# A nanobody against a cold-shock protein

The target is a cold-shock protein from Nitrobacteraceae, a member of a family known for binding single-stranded nucleic acids. The sequence used may be just one domain of it.

Target sequence: MRSSGRVKFFSDRGFGFVIVDGGGEVFIHRSDLQESCRVDGELTLRPDDLVEFDVVDAGRGPRAVSVSREVCDAPTS

Starting nanobody (VHH): QVQLVESGGGLVQAGGSLRLSCAASGFTSRNYVVYWYRQAPGKEREWVAAIVVSTGFIEYADSVKGRFTISRDNAKNTVYLQMNSLKPEDTAVYYCYVETERSYWGQGTQVTVSA

The predicted pose of the binder on its target:
Amino acid sequence: MRSSGRVKFFSDRGFGFVIVDGGGEVFIHRSDLQESCRVDGELTLRPDDLVEFDVVDAGRGPRAVSVSREVCDAPTS
Amino acid sequence: QVQLVESGGGLVQAGGSLRLSCAASGFTSRNYVVYWYRQAPGKEREWVAAIVVSTGFIEYADSVKGRFTISRDNAKNTVYLQMNSLKPEDTAVYYCYVETERSYWGQGTQVTVSA
């Protein structure tokens, strides 16, 4: 299930939350960012970035996985 | 409005244990991250552990893996750091830090580990 939203914050430690389109917030971790989100060699997000993701909930609350930035600058050499 | 209160610090022998608490109040949701940082005299503050309160996702610094356990009690809005097998190099002021779109620091609690 693909969802979309806007990054609320994303820390230097790689933890953040996304405001989901339609309501709610979901946890996001750097390890779940796809390569299309790499900026200047670093997998990262900034506040207000637009993202798409799957939501998983294995009984510990929702978490975003397979996160892609809608305007991610995916470098091609 | 937002309050962070650390407790549980003290003096303990090497090999001993302590449990630190960080009681958090004034937050409107559980969509935040609680960190423990520590700062030894003459050193820069270093990250120790983190827990995402809404999901229970946890990370540890390599220097404390296997010895420290972070946990939460959502009914009490409290995060704990169980510190086992303490070493003199764990001596520091331990800070609770909460990150939302804003940053909040506690006042710190002293942990001293004697040889």
């Amino acid at each position: 299930m693909r969802s979309s939203g806007r990054v609320k914050f994303f820390s230097d430690r790689g933890f953040g939350f996304v405001i989901v389109d339609g309501g709610g917030e979901v946890f996001i971790h750097r390890s779940d960012l796809q390569e299309s989100c790499r900026v200047d060699g670093e997998l990262t997000l900034r506040p207000d970035d637009l993202v798409e993701f799957d939501v998983v909930d294995a009984g510990r609350g929702p978490r975003a996985v397979s996160v892609s930035r809608e305007v991610c600058d995916a470098p091609t050499s | 409005q937002v309050q962070l209160v650390e407790s549980g610090g003290g003096l303990v022998q090497a090999g001993g244990s302590l449990r630190l608490s960080c009681a958090a109040s004034g937050f409107t949701s559980r969509n935040y991250v609680v960190y423990w940082y520590r700062q030894a005299p003459g050193k820069e503050r270093e990250w120790v552990a983190a827990i995402v309160v809404s999901t229970g996702f946890i990370e540890y610094a390599d220097s404390v893996k296997g010895r420290f356990t972070i946990s939460r009690d959502n009914a009490k809005n409290t995060v704990y750091l169980q510190m086992n097998s303490l070493k003199p190099e764990d001596t520091a002021v331990y800070y609770c830090y909460v990150e939302t779109e804003r940053s909040y620091w506690g006042q710190g609690t002293q942990v001293t580990v004697s040889a």

The target's site is an aromatic patch of F9, F15, F17 and F27, on strands that also carry K8, S11, E25, H29 and R63. Its loops add R13, R60, G61 and P62. Numbering runs sequentially along each chain and follows no antibody scheme.

All structures and outcomes here are computed predictions, with nothing measured in the laboratory. Every mutation is in the binder, and each mutant is compared with the parent sequence, meaning the best design up to that point.

## The three CDRs across the aromatic patch

Is N31R/T55I/F57S a favourable change?

No, it is predicted to be highly unfavourable. In the parent, CDR1's N31 hydrogen-bonds to target E25, while CDR2's T55 rests on target F27 and F57 lies against target F15, F27, H29 and R63. The mutant cannot be placed reliably on the target. Shrinking a well-connected ring to serine is a plausible cause, though the three mutations are not separated.

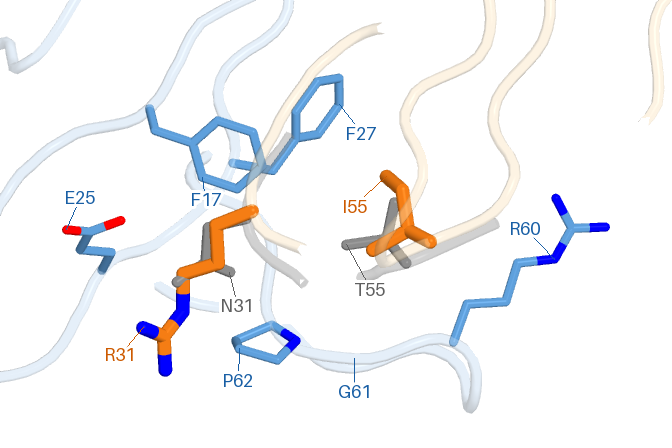
N31R/T55I near target F17, E25 and F27, with old side chains gray, new ones orange and target residues blue. Throughout, dashed lines are the polar contacts of just the one model drawn; the description keeps to bonds found in a majority of the models.

Does A50N/E101I improve or worsen binding?

It greatly worsens predicted binding. CDR2's small A50 sits against target F15, and CDR3's E101 forms a salt bridge with target K8. Asparagine brings a larger, polar group to the ring, and isoleucine cannot pair with a charge. With no dependable structure, either could be responsible.

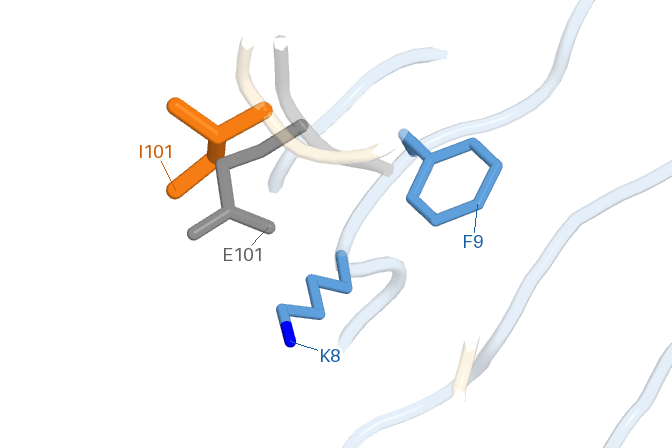
E101I, overlaid on the parent's pose, with target K8 and F9.

Would Y32N/E59G bind any differently from the parent sequence?

Yes, much more weakly, according to the prediction. CDR1's Y32 only grazes target F17, but CDR2's E59 touches target F15 and hydrogen-bonds to target H29. Glycine has no side chain to do either, which may be why no clear binding arrangement emerges.

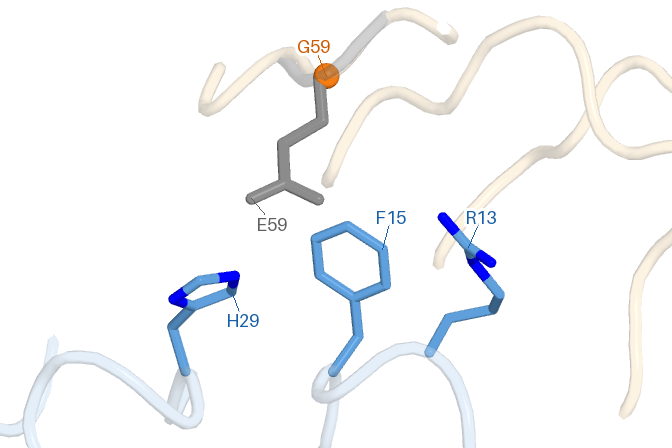
E59G, overlaid on the parent's pose, with target R13, F15 and H29.

Suppose someone claims that Y35W/E59N makes a better binder. Do the predictions agree?

No, it is expected to bind far worse. CDR1's Y35 hydrogen-bonds to target S11 and lies against target R13 and F15. Tryptophan may be too bulky there, and asparagine at 59 may be too short to reach target H29. Both are guesses, since the modelled complex is uncertain.

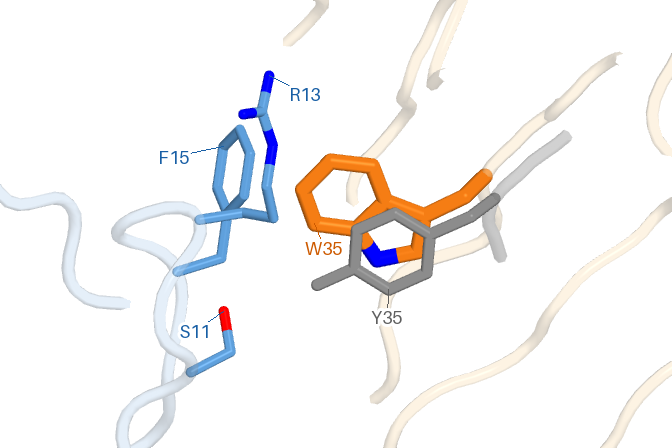
Y35W with target S11, R13 and F15.

Is there any binding benefit from N31D/Y32E/F57Y/E99R?

None, and the predicted loss is large. Two acids enter CDR1, one replacing the residue that hydrogen-bonds to acidic target E25, so repulsion is plausible. CDR2's ring at 57 gains a hydroxyl, and CDR3's E99, which contacts target F9 and S11, reverses its charge. No trustworthy structure is available to sort these effects out.

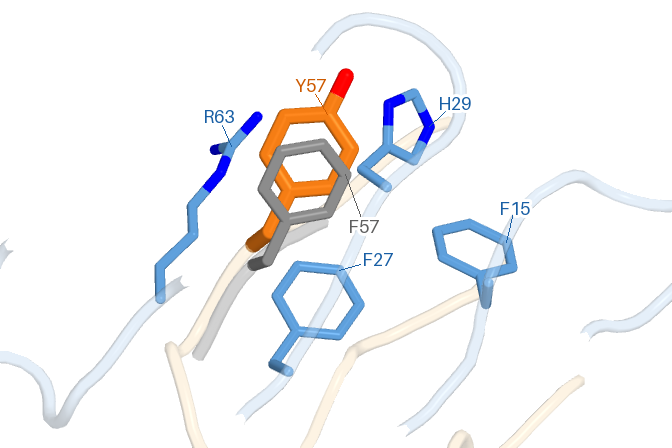
F57Y, overlaid on the parent's pose, with target F15, F27, H29 and R63.

## CDR2 beside target F27 and H29

Would ordering F57Q/E59L give me a better binder?

No, a far worse one is predicted. These CDR2 neighbours both touch target F15 and H29 in the parent. Glutamine gives up the flat aromatic face, and leucine cannot make the hydrogen bond to H29. Losing both could explain why the mutant finds no convincing position.

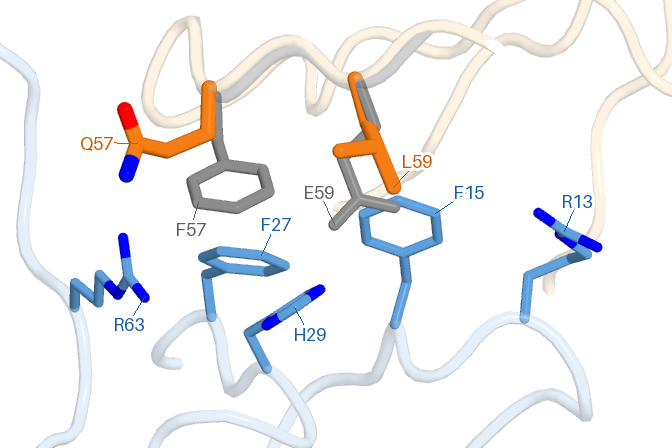
F57Q/E59L, overlaid on the parent's pose, with target F15, F27, H29 and R63.

Could you say whether N31D/S54D/F57Y is favourable?

It is computed to be very unfavourable. Position 57 stays aromatic, and CDR2's S54 only brushes target F17 and R60 to begin with, yet the placement becomes unreliable. Aspartate at 31 may again be repelled by target E25. N31D and F57Y have now appeared together twice, so neither can be blamed alone.

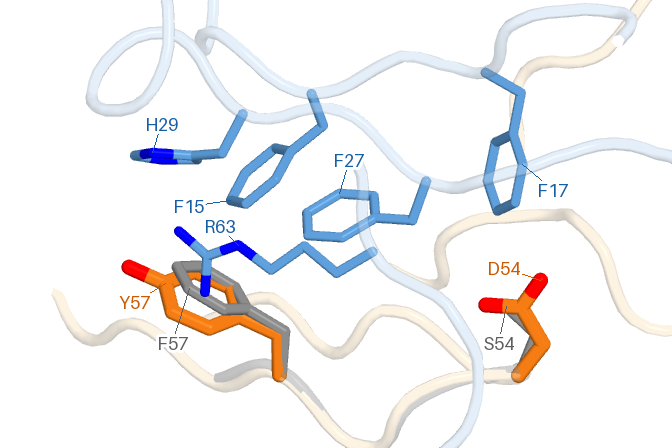
S54D/F57Y, overlaid on the parent's pose, with target F17, F27, H29 and R63.

Does F57A/E59M strengthen or weaken binding?

It sharply weakens the modelled binding. Alanine is too small to span target F15, F27, H29 and R63, and methionine is a poor hydrogen-bond partner for H29. No firm structure results, but the outcome again suggests that this CDR2 pair needs its ring, its polar group or both.

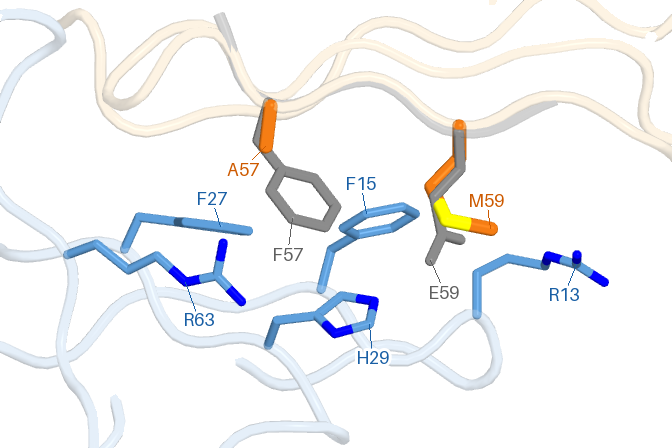
F57A/E59M, overlaid on the parent's pose, with target F15, F27, H29 and R63.

## CDR1 and its neighbours near target F17

Would N31W/V52F/S54Q make any difference?

Yes, binding is expected to be much weaker. CDR2's V52 already nestles among target F15, F17 and F27, and phenylalanine may overfill that space. The side chains at 31 and 54, both near target F17, also grow. Crowding is only an inference, because the mutant's position is unresolved.

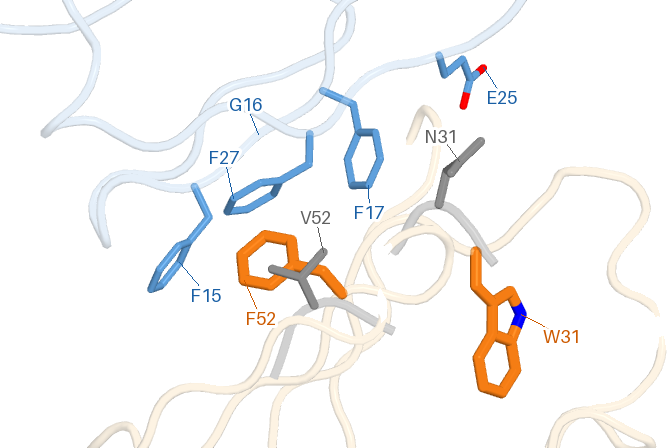
N31W/V52F with target F15, F17, E25 and F27.

Is it fair to call R30G/Y32R/E101A/R102S a better binder?

No, it is predicted to bind worse. CDR1's R30 and CDR3's R102 have no stable contact with the target, and Y32 has very little. The one definite interaction removed is the salt bridge from E101 to target K8. Altered loop shapes could matter as well, and without a credible complex the cause stays open.

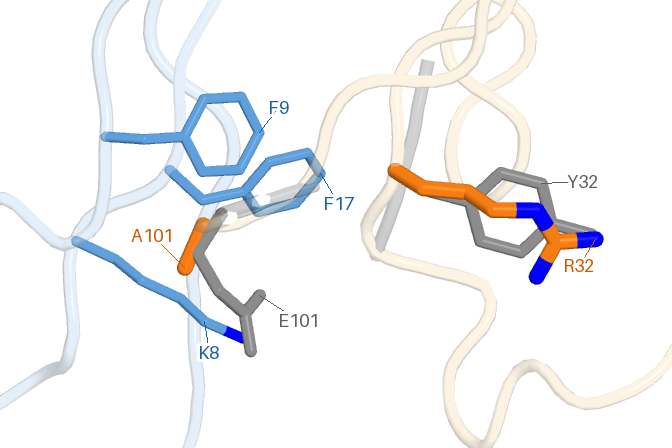
Y32R/E101A with target K8, F9 and F17.

Does binding gain anything from R30L/N31Y/G56F/F57W?

Yes, there is a predicted benefit, and this mutant becomes the parent sequence. Y31 lies against target F17 and E25, though without asparagine's hydrogen bond. W57 keeps the contacts with target F15, F27, H29 and R63, using a larger ring. L30 and CDR2's F56 add light contacts with target F17 and R60, respectively. More nonpolar surface probably suits this aromatic site, but the four mutations share the credit.

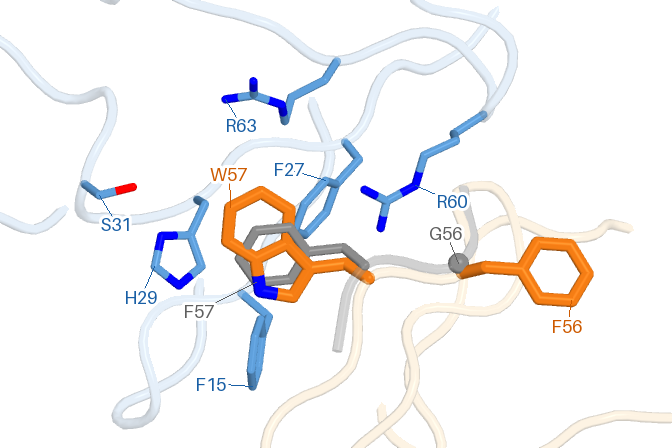
G56F/F57W with target F15, F27, H29, R60 and R63.

## Binder positions 35 and 55

If I ordered Y35N/V53G, would I have a better binder?

Yes, a better one is predicted, and it takes over as the parent sequence. N35 gives up tyrosine's contact with target R13 and only skims target F15. CDR2's position 53 has no steady target contact before or after. The gains lie nearby, where T55 hydrogen-bonds to the backbone of target G61 and F56 forms a backbone-to-backbone hydrogen bond with target R60. Glycine may let CDR2 settle against that loop, although its effect is not isolated.

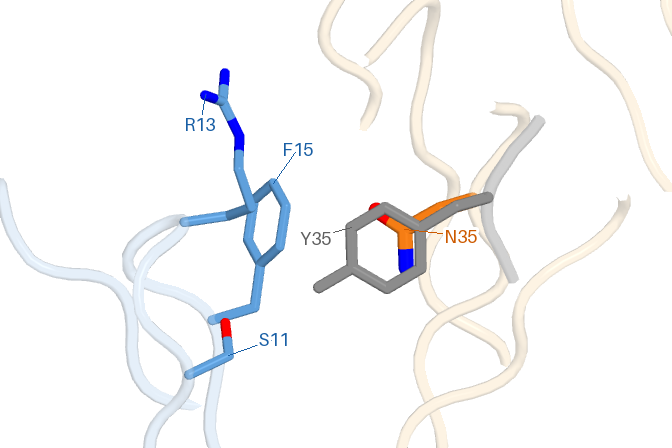
Y35N with target S11, R13 and F15.

Would N35Y/T55I be a favourable change?

It is predicted to be neutral, so the parent stays. The restored Y35 hydrogen-bonds to target S11 and meets target R13 and F15. I55 loses threonine's hydrogen bonds to the target backbone at R60 and G61, but fits against target F27, R60, G61 and R63. Elsewhere, E99 loses its hydrogen bond to target S11. The gains and losses may simply cancel.

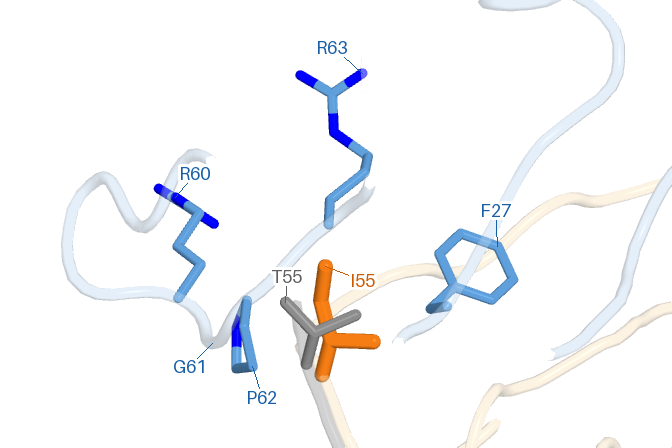
T55I with target F27, R60, G61, P62 and R63.

Is binding improved or worsened by S29T/T55I/R102S?

It is predicted to be greatly worsened. I55 makes the same contacts as in the previous mutant, and neither 29 in CDR1 nor 102 in CDR3 steadily touches the target. Y31 gains a backbone hydrogen bond to target K8, while E101 loses both its salt bridge and its packing there. An indirect disturbance of CDR3 is possible, but the contacts do not account well for so large a drop.

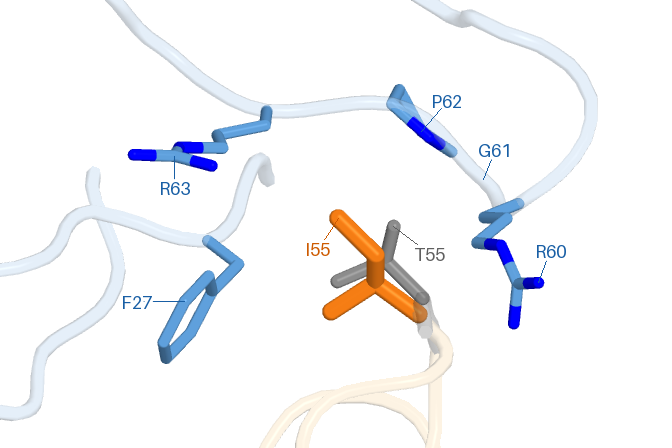
T55I beside target F27, R63 and the loop residues R60, G61 and P62.

## Around the target's R60 loop

Would W57E/E59W bind any differently?

Yes, more weakly in the prediction. E57 gains a salt bridge with target R63 but loses touch with target H29. W59 lies against target F15 and H29 without glutamate's hydrogen bond. Nearby, T55 and F56 lose hydrogen bonds to the backbone of target G61 and R60. The new charge pair apparently cannot make up for these losses.

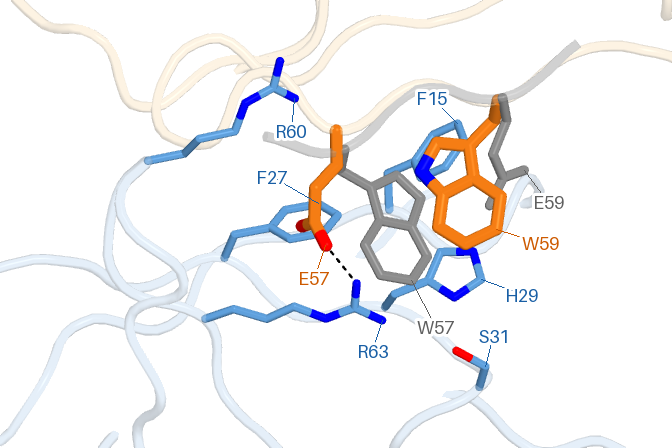
W57E/E59W with target F15, F27, H29, R60 and R63.

Does the claim that V34A/T55I/E101A binds better hold up?

Yes, it is predicted to bind better, and it becomes the parent sequence. I55 again trades hydrogen bonds for broader packing against target F27, R60, G61 and R63. A101 still touches target K8, so the salt bridge seems dispensable here. CDR1's A34 makes no steady contact, but its neighbour V33 now reaches target F9, perhaps through a small shift. T55I has accompanied very different outcomes, so the gain belongs to the combination.

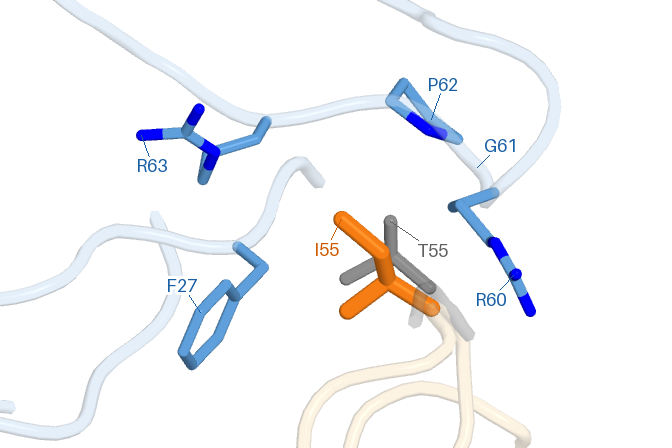
T55I with target F27 and R60 through R63.

Does S54R/F56M bring any binding benefit?

No, it is a predicted liability. In CDR2, R54 keeps serine's contact with target F17 and adds target P62. M56 still lies against target R60 and gains a second backbone hydrogen bond to it. These contacts do not explain the decline, though a positive charge near R60 or the loss of the ring at 56 might.

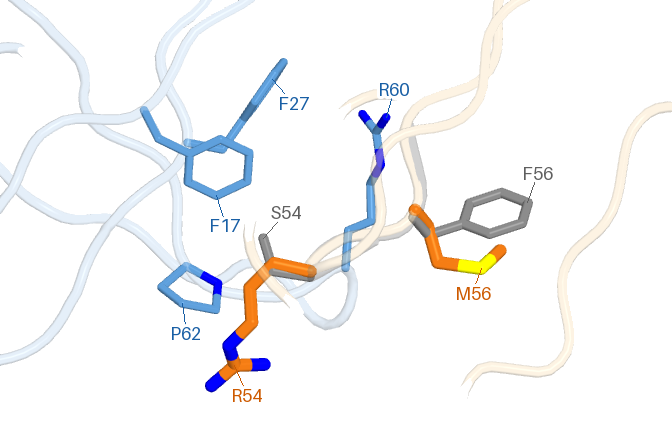
S54R/F56M with target F17, F27, R60 and P62.

Would an order for V33T/S54Y get me a better binder?

No, it is expected to be far worse. T33 touches target F9 and F15 as valine does, and Y54 adds target P62 to its contact with F17. The contacts reveal no obvious loss. Threonine may pay for burying a hydroxyl against two rings, or tyrosine may crowd the loop.

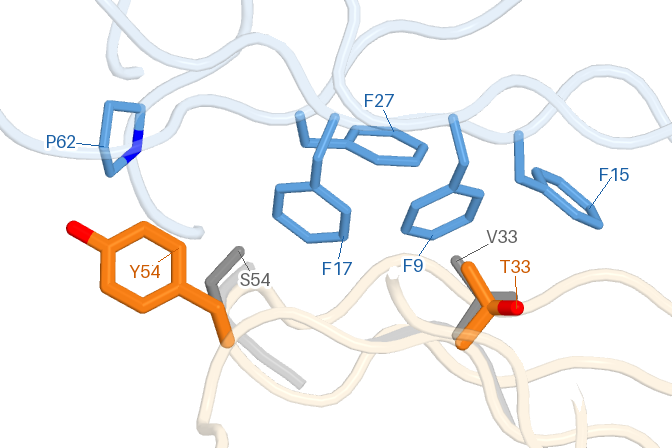
V33T/S54Y with target F9, F15, F17 and P62.

## The interface as a whole

The best design combines R30L/N31Y/G56F/F57W, Y35N/V53G and V34A/T55I/E101A. It is predicted to bind far better than the starting nanobody, with moderate confidence in the modelled interface.

Final sequence: QVQLVESGGGLVQAGGSLRLSCAASGFTSLYYVANWYRQAPGKEREWVAAIVGSIFWIEYADSVKGRFTISRDNAKNTVYLQMNSLKPEDTAVYYCYVETARSYWGQGTQVTVSA

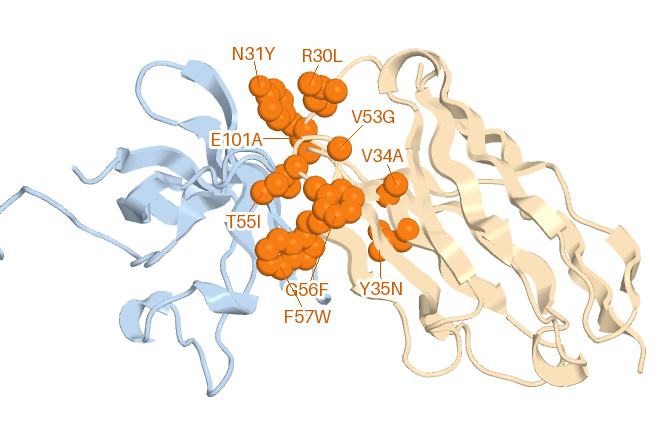
The final complex, with the target pale blue, the binder pale orange and side chains that differ from the start as orange spheres.

What does this target want from a binder?

The predictions favour compact, nonpolar side chains over the target's phenylalanines: V33 on F9 and F15, A50 on F15, and V52 on F17 and F27. Binder aromatics lie around them, with Y31 on target F17 and E25, framework W47 on target R13, and W57 across target F15, F27, H29 and R63.

CDR2 also holds the target's R60 loop, through packing by I55 and F56 and a backbone hydrogen bond from F56. Glutamate is favoured at 59, where it hydrogen-bonds to target H29, and every mutant replacing it fares worse. In CDR3, E99 rests on target F9, and alanine can suffice at 101 beside target K8.

The predictions discourage a non-aromatic residue at 57, an acid at 31, added bulk at 52 or 54, and polar replacements at 33 or 50. Each of these lessons comes from mutants with several mutations, so they are tendencies to test one at a time.